Engineer: The target is a NifU family protein of the SUF iron-sulfur cluster assembly system, from Bacteria candidate phyla, possibly just one domain of it.

Target sequence: MSIYQEIILDHFQQPRNAGNIKNPTKTTTVNNSLCGDKIKMDICIKGDKIIDIKFFGKGCVISQASASLLTEHAKGKTKQELKKMTKTDIINLLKIDLGPNRIKCALLPLEALHKLLIE

Starting nanobody: EVQLVESGGGLVQPGGSLRLSCAASGSLSDILMKAWYRQAPGKGRELVAGIVELLGILYADSVKGRFTISRDNAKNTLYLQMNSLRPEDTAVYYCAFIAYLRGEWGPKQYWGQGTLVTVSS

Folding the sequences together gives this model.
């Protein structure tokens, strides 16, 4: 088993920042209507920084691990830094080769985060 | 309401074989991972083999080539064929499923009670 598969399993089985924020600054829910994946994301913003972030939802192993990795990465970052994140950044967090359908699972948490940063 | 029951453990000589079974019951909607873990005396629990959605079949390096994980989805049963057993394989073996319950969001982990495998002369 590769070290990157171990990281994905760790974040899937022991997700960082799973749950809900009491009185969040912003919250959103995104879904992939074709497969039923659905993720809620809550953030707390102070100034220009994300000071807390949590996620909760139903998804595949990849979307759950991606949400854990992304929320861990995002905590403490500025809104500007996170707005610049792309598909490539998500692939780099996961460090595993994904096909077209699996990349959509990986990108759902980033979609939620970007939505929170506009709204 | 979800139960996992392991069977097939026992005492076996080095070089021998055992086949573990894990029968799952209850109302699971989407199963993301089915796995065998083991815990040797005085050690932490470690993954032995798993069938993981989108990642496929994974093995710990220490068992690769000797152990084979398989499943029967119609019976909700997970298997571990253990060949060429060594004293170092002595442990309590646990079946684990990670899945959603119907109508619930976050996934849950379900564990069996374990089955003891002892490899010794």
């Amino acid at each position: 088993m590769s070290i990157y598969q171990e990281i994905i399993l760790d974040h899937f089985q022991q997700p960082r920042n799973a749950g809900n924020i009491k009185n969040p600054t912003k919250t959103t829910t995104v879904n992939n209507s074709l497969c039923g994946d659905k993720i809620k994301m809550d953030i707390c913003i102070k100034g220009d920084k994300i000071i807390d972030i949590k996620f909760f939802g139903k998804g595949c192993v990849i979307s759950q691990a991606s949400a854990s990795l992304l929320t861990e990465h995002a905590k403490g970052k500025t809104k500007q830094e996170l707005k610049k994140m792309t598909k490539t950044d998500i692939i780099n967090l996961l460090k595993i080769d994904l096909g077209p359908n699996r990349i959509k699972c990986a990108l759902l948490p980033l979609e939620a985060l970007h939505k929170l940063l506009i709204e | 309401e979800v139960q996992l029951v392991e069977s097939g453990g026992g005492l076996v000589q080095p070089g021998g074989s055992l086949r573990l079974s894990c029968a799952a019951s209850g109302s699971l909607s989407d199963i993301l991972m089915k796995a065998w873990y083991r815990q040797a005396p005085g050690k932490g629990r470690e993954l032995v083999a798993g069938i993981v959605e989108l990642l496929g079949i994974l093995y710990a390096d220490s068992v690769k080539g000797r152990f084979t994980i398989s499943r029967d989805n119609a019976k909700n049963t997970l298997y571990l064929q253990m060949n060429s057993l060594r004293p170092e394989d002595t442990a309590v073996y646990y079946c684990a499923f990670i899945a959603y319950l119907r109508g619930e969001w976050g996934p849950k982990q379900y564990w069996g009670q374990g089955t003891l495998v002892t490899v010794s002369s």

Where is the site?

Analyst: Numbering each chain sequentially, without an antibody scheme, it covers the target's M1, a helix bearing L9, F12 and Q13, and the stretch from F56 to I62, with R102 nearby. All structures and binding outcomes here are computed predictions, with no experimental measurements behind them. Each design is compared with the incumbent, the best so far.

Engineer: What do L55T and G106R do to the starting binder?

Analyst: They bring a large predicted loss, with no reliable pose. The binder's L55 in CDR2 only grazes the target's I8, L9, V61, I62 and I96, and its G106 in CDR3 grazes F56 and G57. Threonine may suit that greasy patch poorly, or arginine may crowd the interface.

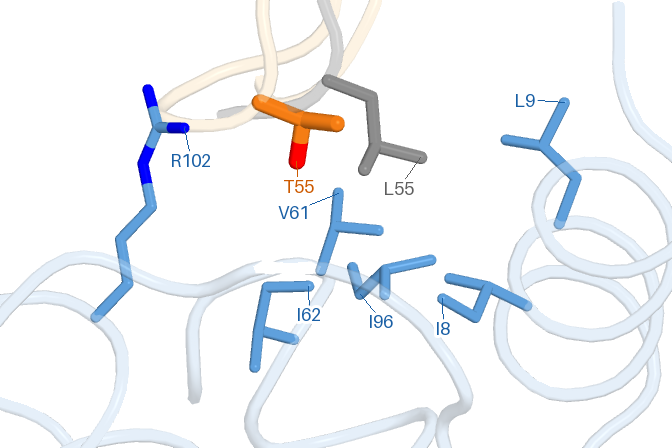
L55T near the target's I8, L9, V61, I62 and I96, with the old side chain gray, the new one orange and target residues blue. Here and below, any dashes link polar atoms that lie close in one sampled model; only those that persist from model to model count as bonds in the text.

Engineer: And D30E with L32V, in CDR1?

Analyst: Predicted binding is essentially unchanged, so the incumbent stays. Glutamate preserves the salt bridge to the target's K58, and valine, like leucine, rests against its F12. The binder's P107 picks up contact with F12 as its M33 lets go.

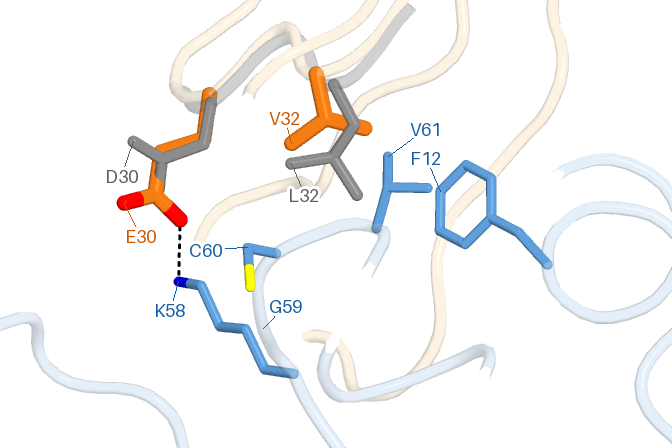
D30E and L32V beside the target's F12, K58 and V61.

Engineer: What about L101M?

Analyst: It makes no appreciable predicted difference and is not kept. Neither side chain at this CDR3 position touches the target consistently.

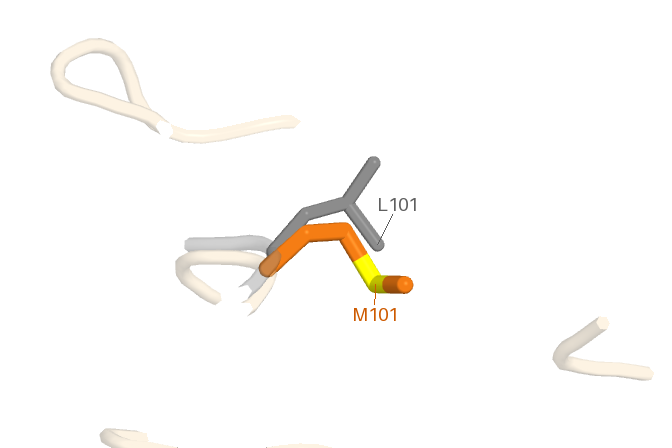
L101M, with no target residue near enough to draw.

Engineer: How do D30Q and E53W fare?

Analyst: That design is a poorer predicted binder, and its placement is uncertain. Glutamine lacks the charge that pairs with the target's K58. The binder's E53 in CDR2 lies against the target's C60 and hydrogen-bonds to the backbone of V61, an arrangement tryptophan is unlikely to copy. Either could be responsible.

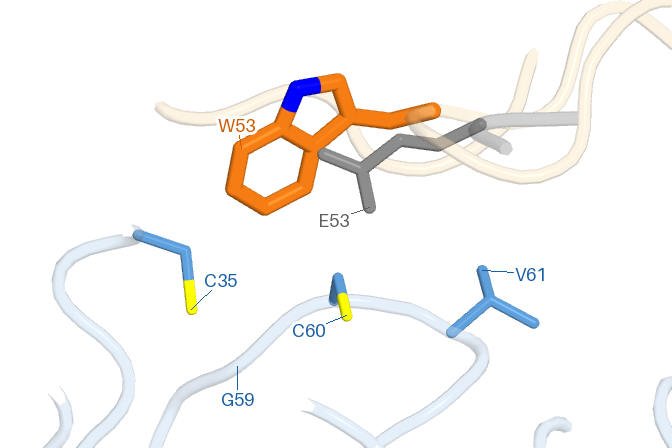
E53W near the target's C35, C60 and V61.

Engineer: Suppose we combine L55R and I98Y.

Analyst: The predicted loss is large, and no dependable pose emerges. Arginine brings charge to the hydrophobic patch beside the binder's L55. Tyrosine may also be too bulky where its I98 nestles against the target's F12 and Q13.

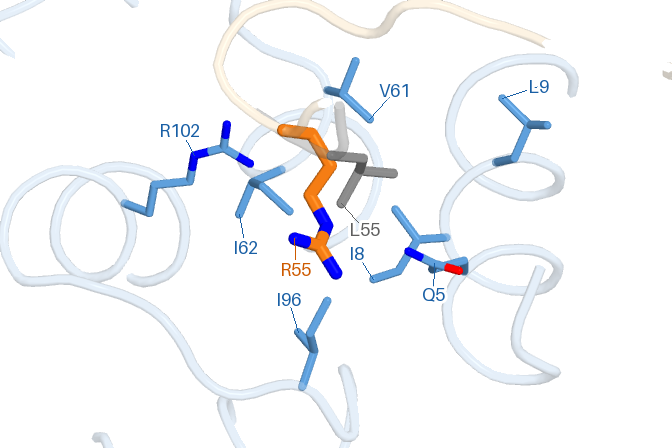
L55R near the target's I8, L9, V61 and I62.

Engineer: What happens with L32I and L55G?

Analyst: This is a much poorer predicted binder, with no settled pose. Isoleucine is a mild change against the target's F12, where valine is tolerated, so suspicion falls on removing the binder's L55 side chain. Its light contacts may matter more than they appear to, though no design changes it alone.

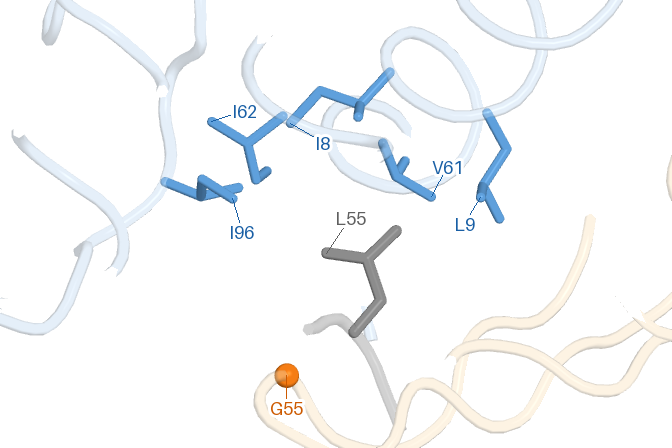
L55G near the target's I8, L9, V61 and I62.

Engineer: And L58V with Y100F?

Analyst: Predicted binding holds level, and the incumbent stands. Valine in CDR2 still touches the target's M1 but no longer reaches L9. Phenylalanine stays against the target's K58 and G59, without tyrosine's hydrogen bond to the G59 backbone. Neither missing contact seems essential.

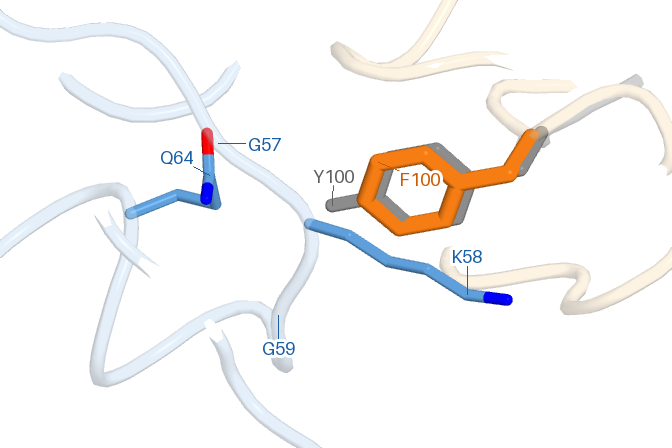
Y100F beside the target's G57, K58, G59 and Q64.

Engineer: What of L58A and G106S?

Analyst: Together they give a predicted loss, although the binder's Y100 gains a hydrogen bond to the target's Q64. Alanine keeps the target's M1 and loses L9, while serine brushes F56 but no longer G57. Reduced packing or the loss of glycine's flexibility could explain it.

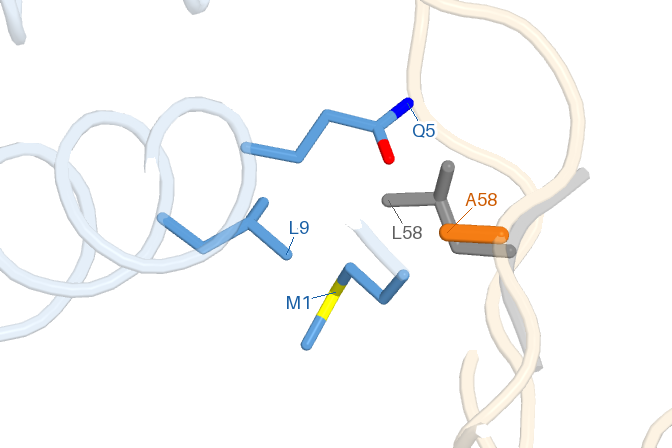
L58A near the target's M1, Q5 and L9.

Engineer: Does Y59T change anything?

Analyst: The prediction hardly moves, so it is not adopted. The binder's Y59 makes a backbone-to-backbone hydrogen bond with the target's M1, whereas threonine only skims M1. Both the ring and that bond appear dispensable here.

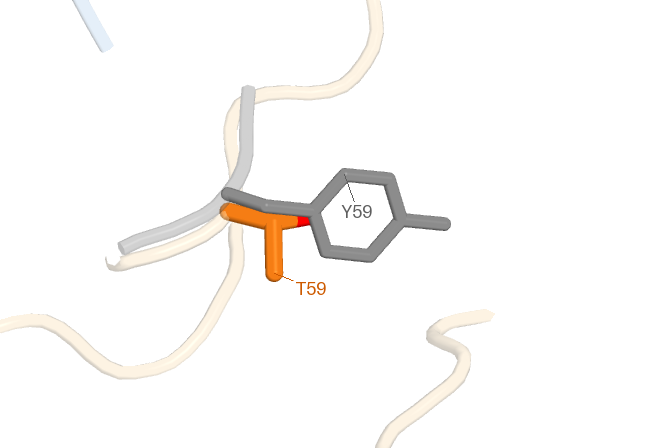
Y59T, with no target residue within drawing range.

Engineer: How about E53L with Y59E?

Analyst: A large predicted loss follows, without a trustworthy pose. Leucine's side chain cannot hydrogen-bond to the backbone of the target's V61 as glutamate's does. The other substitution adds negative charge where the binder meets the target's M1, so the cause is ambiguous.

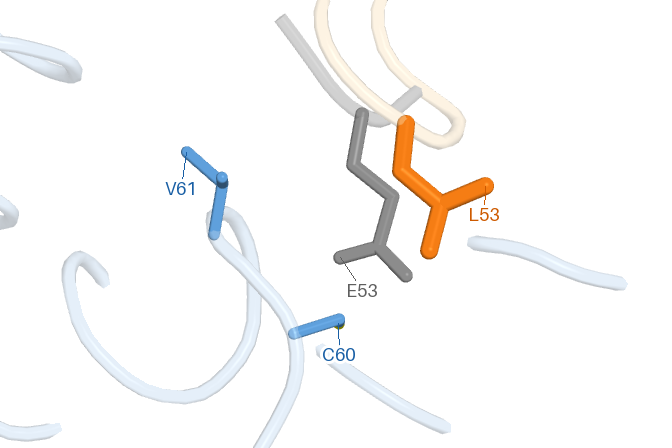
E53L beside the target's C60 and V61.

Engineer: And E53I by itself?

Analyst: It is a far poorer predicted binder, lacking any clear pose, and this time a single substitution is responsible. Isoleucine is branched and nonpolar, which suggests that the spot beside the target's C60 and V61 needs a polar partner for the backbone.

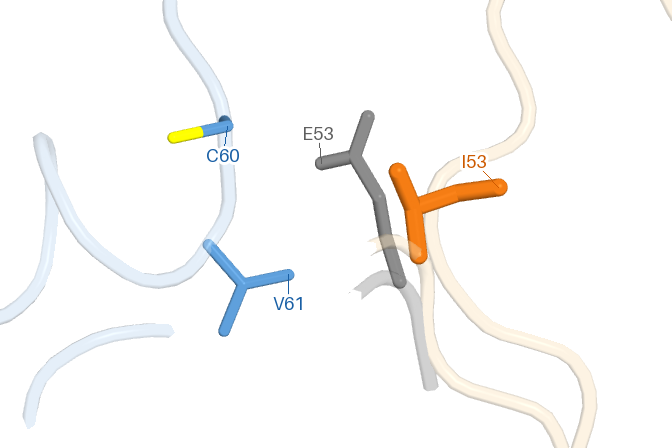
E53I beside the target's C60 and V61.

Engineer: What comes of L101M with W105Y?

Analyst: That is a predicted gain, and both substitutions enter the incumbent. Methionine still makes no lasting contact and is neutral alone, so W105Y is the likelier source. Tryptophan lies against the target's K38, F56 and G57, while the smaller tyrosine retains only F56. The contacts do not explain why that helps.

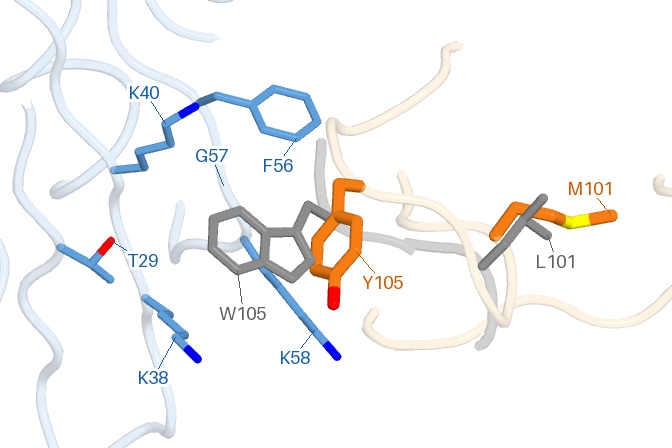
W105Y and L101M, with the target's K38, F56, G57 and K58.

Engineer: On that background, what does L54G do?

Analyst: It yields a better predicted binder and is carried forward. Leucine sits against the target's C60, I62 and R102, with a backbone hydrogen bond to R102, which glycine merely grazes. However, the binder's E53 now forms a salt bridge with the target's R102, and its L55 settles against L9. Removing the side chain probably lets these neighbors fit better.

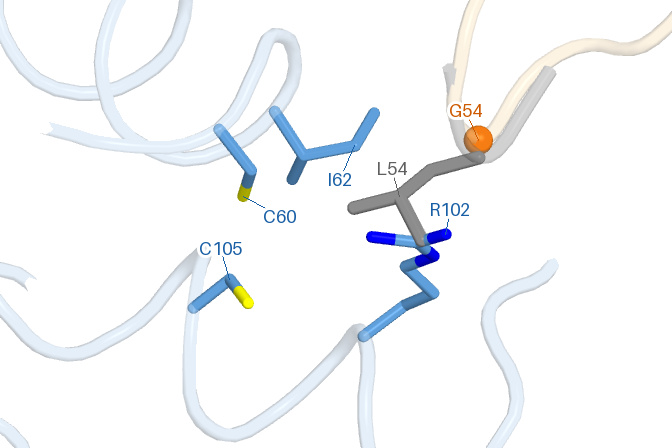
L54G near the target's C60, I62, R102 and C105.

Engineer: And M33D with E53M?

Analyst: The pair causes a large predicted loss and leaves the pose unresolved. Aspartate puts charge where the binder's M33 meets the target's L9, F12 and Q13, a largely hydrophobic surface. Methionine at 53 cannot reproduce the hydrogen bond to the target's V61 or the salt bridge to its R102. Both may contribute.

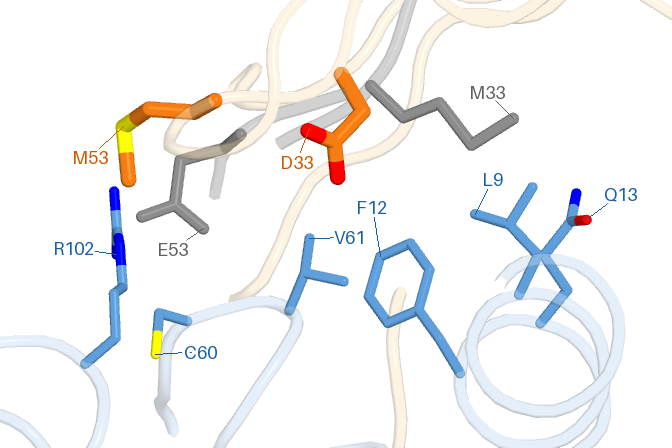
M33D and E53M laid onto the earlier design's pose, near the target's L9, F12, V61 and R102.

Engineer: What about D30Y and G54R?

Analyst: This design is a much poorer predicted binder. Tyrosine gives up the salt bridge to the target's K58 and finds no stable replacement. Arginine touches the target's C60 and makes a backbone hydrogen bond to its R102, but the binder's E53 loses its links to V61 and R102. Bulk returning at 54 may displace it, although D30Y could share the blame.

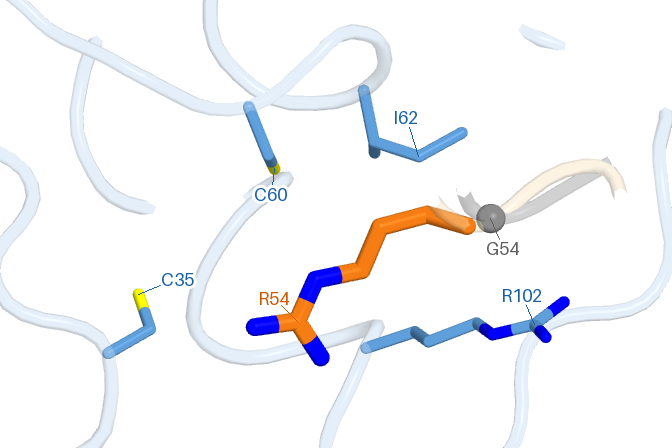
G54R near the target's C35, C60, I62 and R102.

Engineer: How does L58K fare?

Analyst: The result is a large predicted loss. Lysine keeps the target's M1 and hydrogen-bonds to Q5, but leaves L9. The binder's M33 also loses L9, and its Y59 loses the backbone bond to M1. A long, charged side chain seems to unsettle this hydrophobic corner despite its new hydrogen bond.

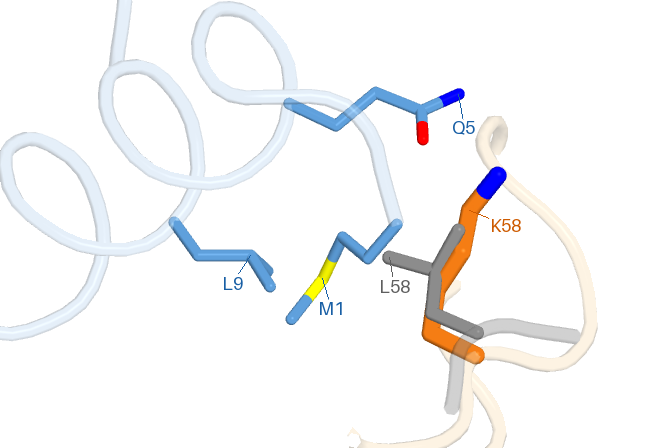
L58K beside the target's M1, Q5 and L9.

Engineer: And E53Q?

Analyst: It is a poorer predicted binder. Glutamine preserves the contact with the target's C60 and the hydrogen bond to V61, and the binder's D30 adds packing against K58. The salt bridge to the target's R102 is gone, though, suggesting that the charge contributes beyond polarity alone.

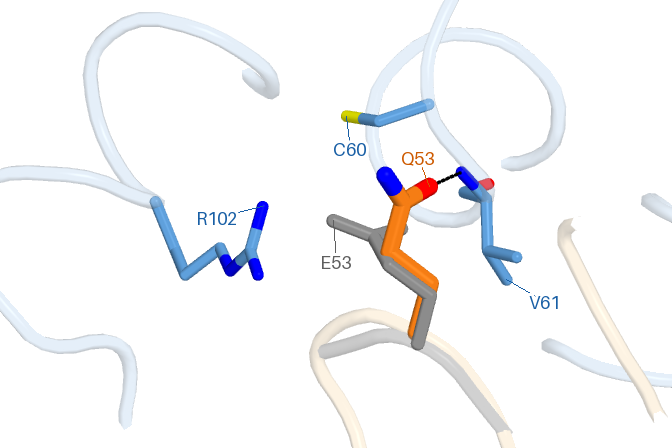
E53Q beside the target's C60, V61 and R102.

Engineer: What does L58A do alone?

Analyst: Predicted binding stays about even, and the incumbent remains. Alanine again holds the target's M1 without L9. The binder's D30 and E53 lose their salt bridges, and E53 its hydrogen bond to V61. Possibly compensating, the binder's L32 reaches the target's C60 and V61, and its L55 reaches I62. This points toward G106S in the earlier pairing, though the background differs.

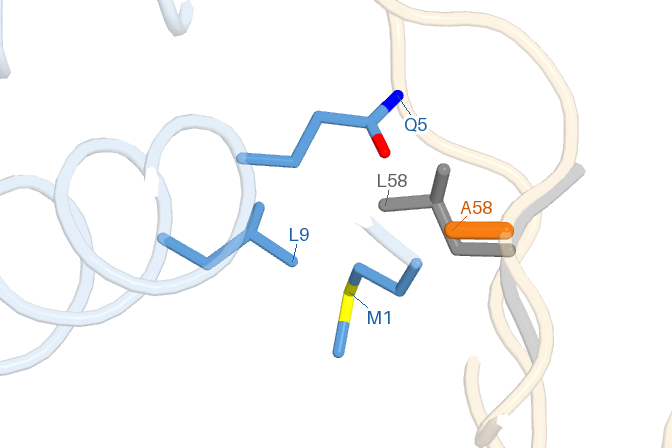
L58A near the target's M1, Q5 and L9.

Engineer: And Y59F with Y100R?

Analyst: They give a predicted gain and form the new incumbent. Phenylalanine retains the backbone bond with the target's M1. Arginine gives up tyrosine's hydrogen bond to the target's G59 but lies along K58 and G59 and forms a salt bridge with D37. The binder's L32 gains the target's C60 and V61, and its M101 gains F55. Meanwhile the binder's D30, M33 and Y105 lose their respective links to K58, Q13 and F56. The new charge pair is a plausible cause, but neither substitution is isolated.

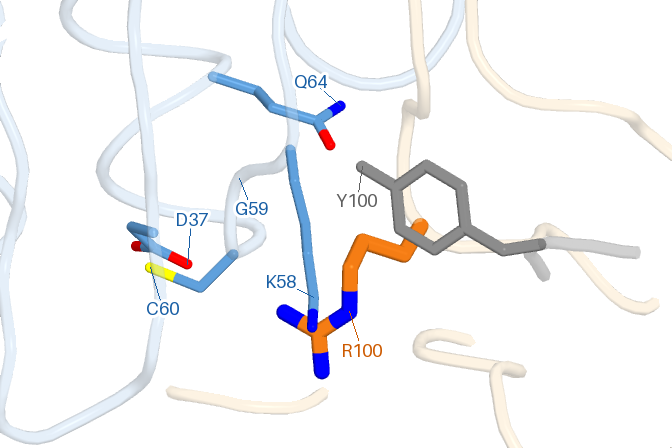
Y100R near the target's D37, K58 and G59, with the old binder laid onto the new pose.

Engineer: Which design is best overall?

Analyst: That one, carrying L54G, Y59F, Y100R, L101M and W105Y. It is a far better predicted binder than the start, and its interface is modelled with confidence.

Final sequence: EVQLVESGGGLVQPGGSLRLSCAASGSLSDILMKAWYRQAPGKGRELVAGIVEGLGILFADSVKGRFTISRDNAKNTLYLQMNSLRPEDTAVYYCAFIARMRGEYGPKQYWGQGTLVTVSS

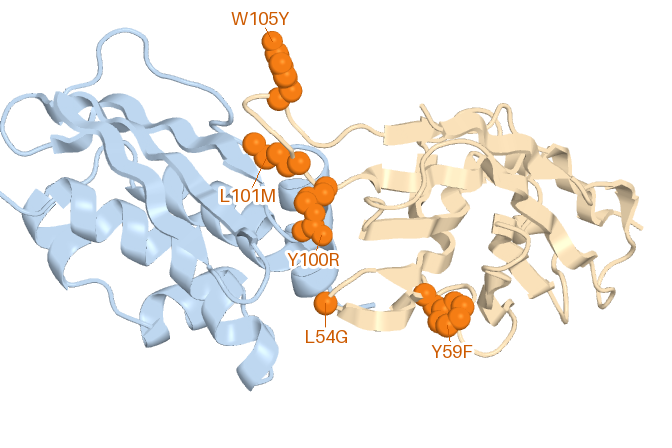
The whole final complex, with the target pale blue, the binder pale orange and the side chains that differ from the start as orange spheres.

Engineer: So what does this target want from a binder?

Analyst: The predictions favor hydrophobic side chains over the target's M1, L9, F12 and V61, supplied by the binder's L32, M33, L47, V52, L55, L58 and I98. Around them, the binder's Y37 and Q109 hydrogen-bond to the target's Q13, and its F59 and D61 to M1.

They also favor glutamate at binder position 53, facing the target's V61 backbone and R102, with glycine at 54 apparently making room. In CDR3, the preferred combination has arginine at 100 paired with the target's D37, methionine at 101 against its A18, F55, F56 and Q64, and tyrosine at 105, though that last preference is unexplained.

Binder position 58 tolerates smaller nonpolar residues, and 59 needs no ring. The clearest things to avoid for predicted binding are a nonpolar or uncharged residue at 53 and lysine at 58. Replacing the binder's L55 or G106, putting charge at 33 or adding bulk at 98 also looks risky, although that evidence comes only from paired substitutions.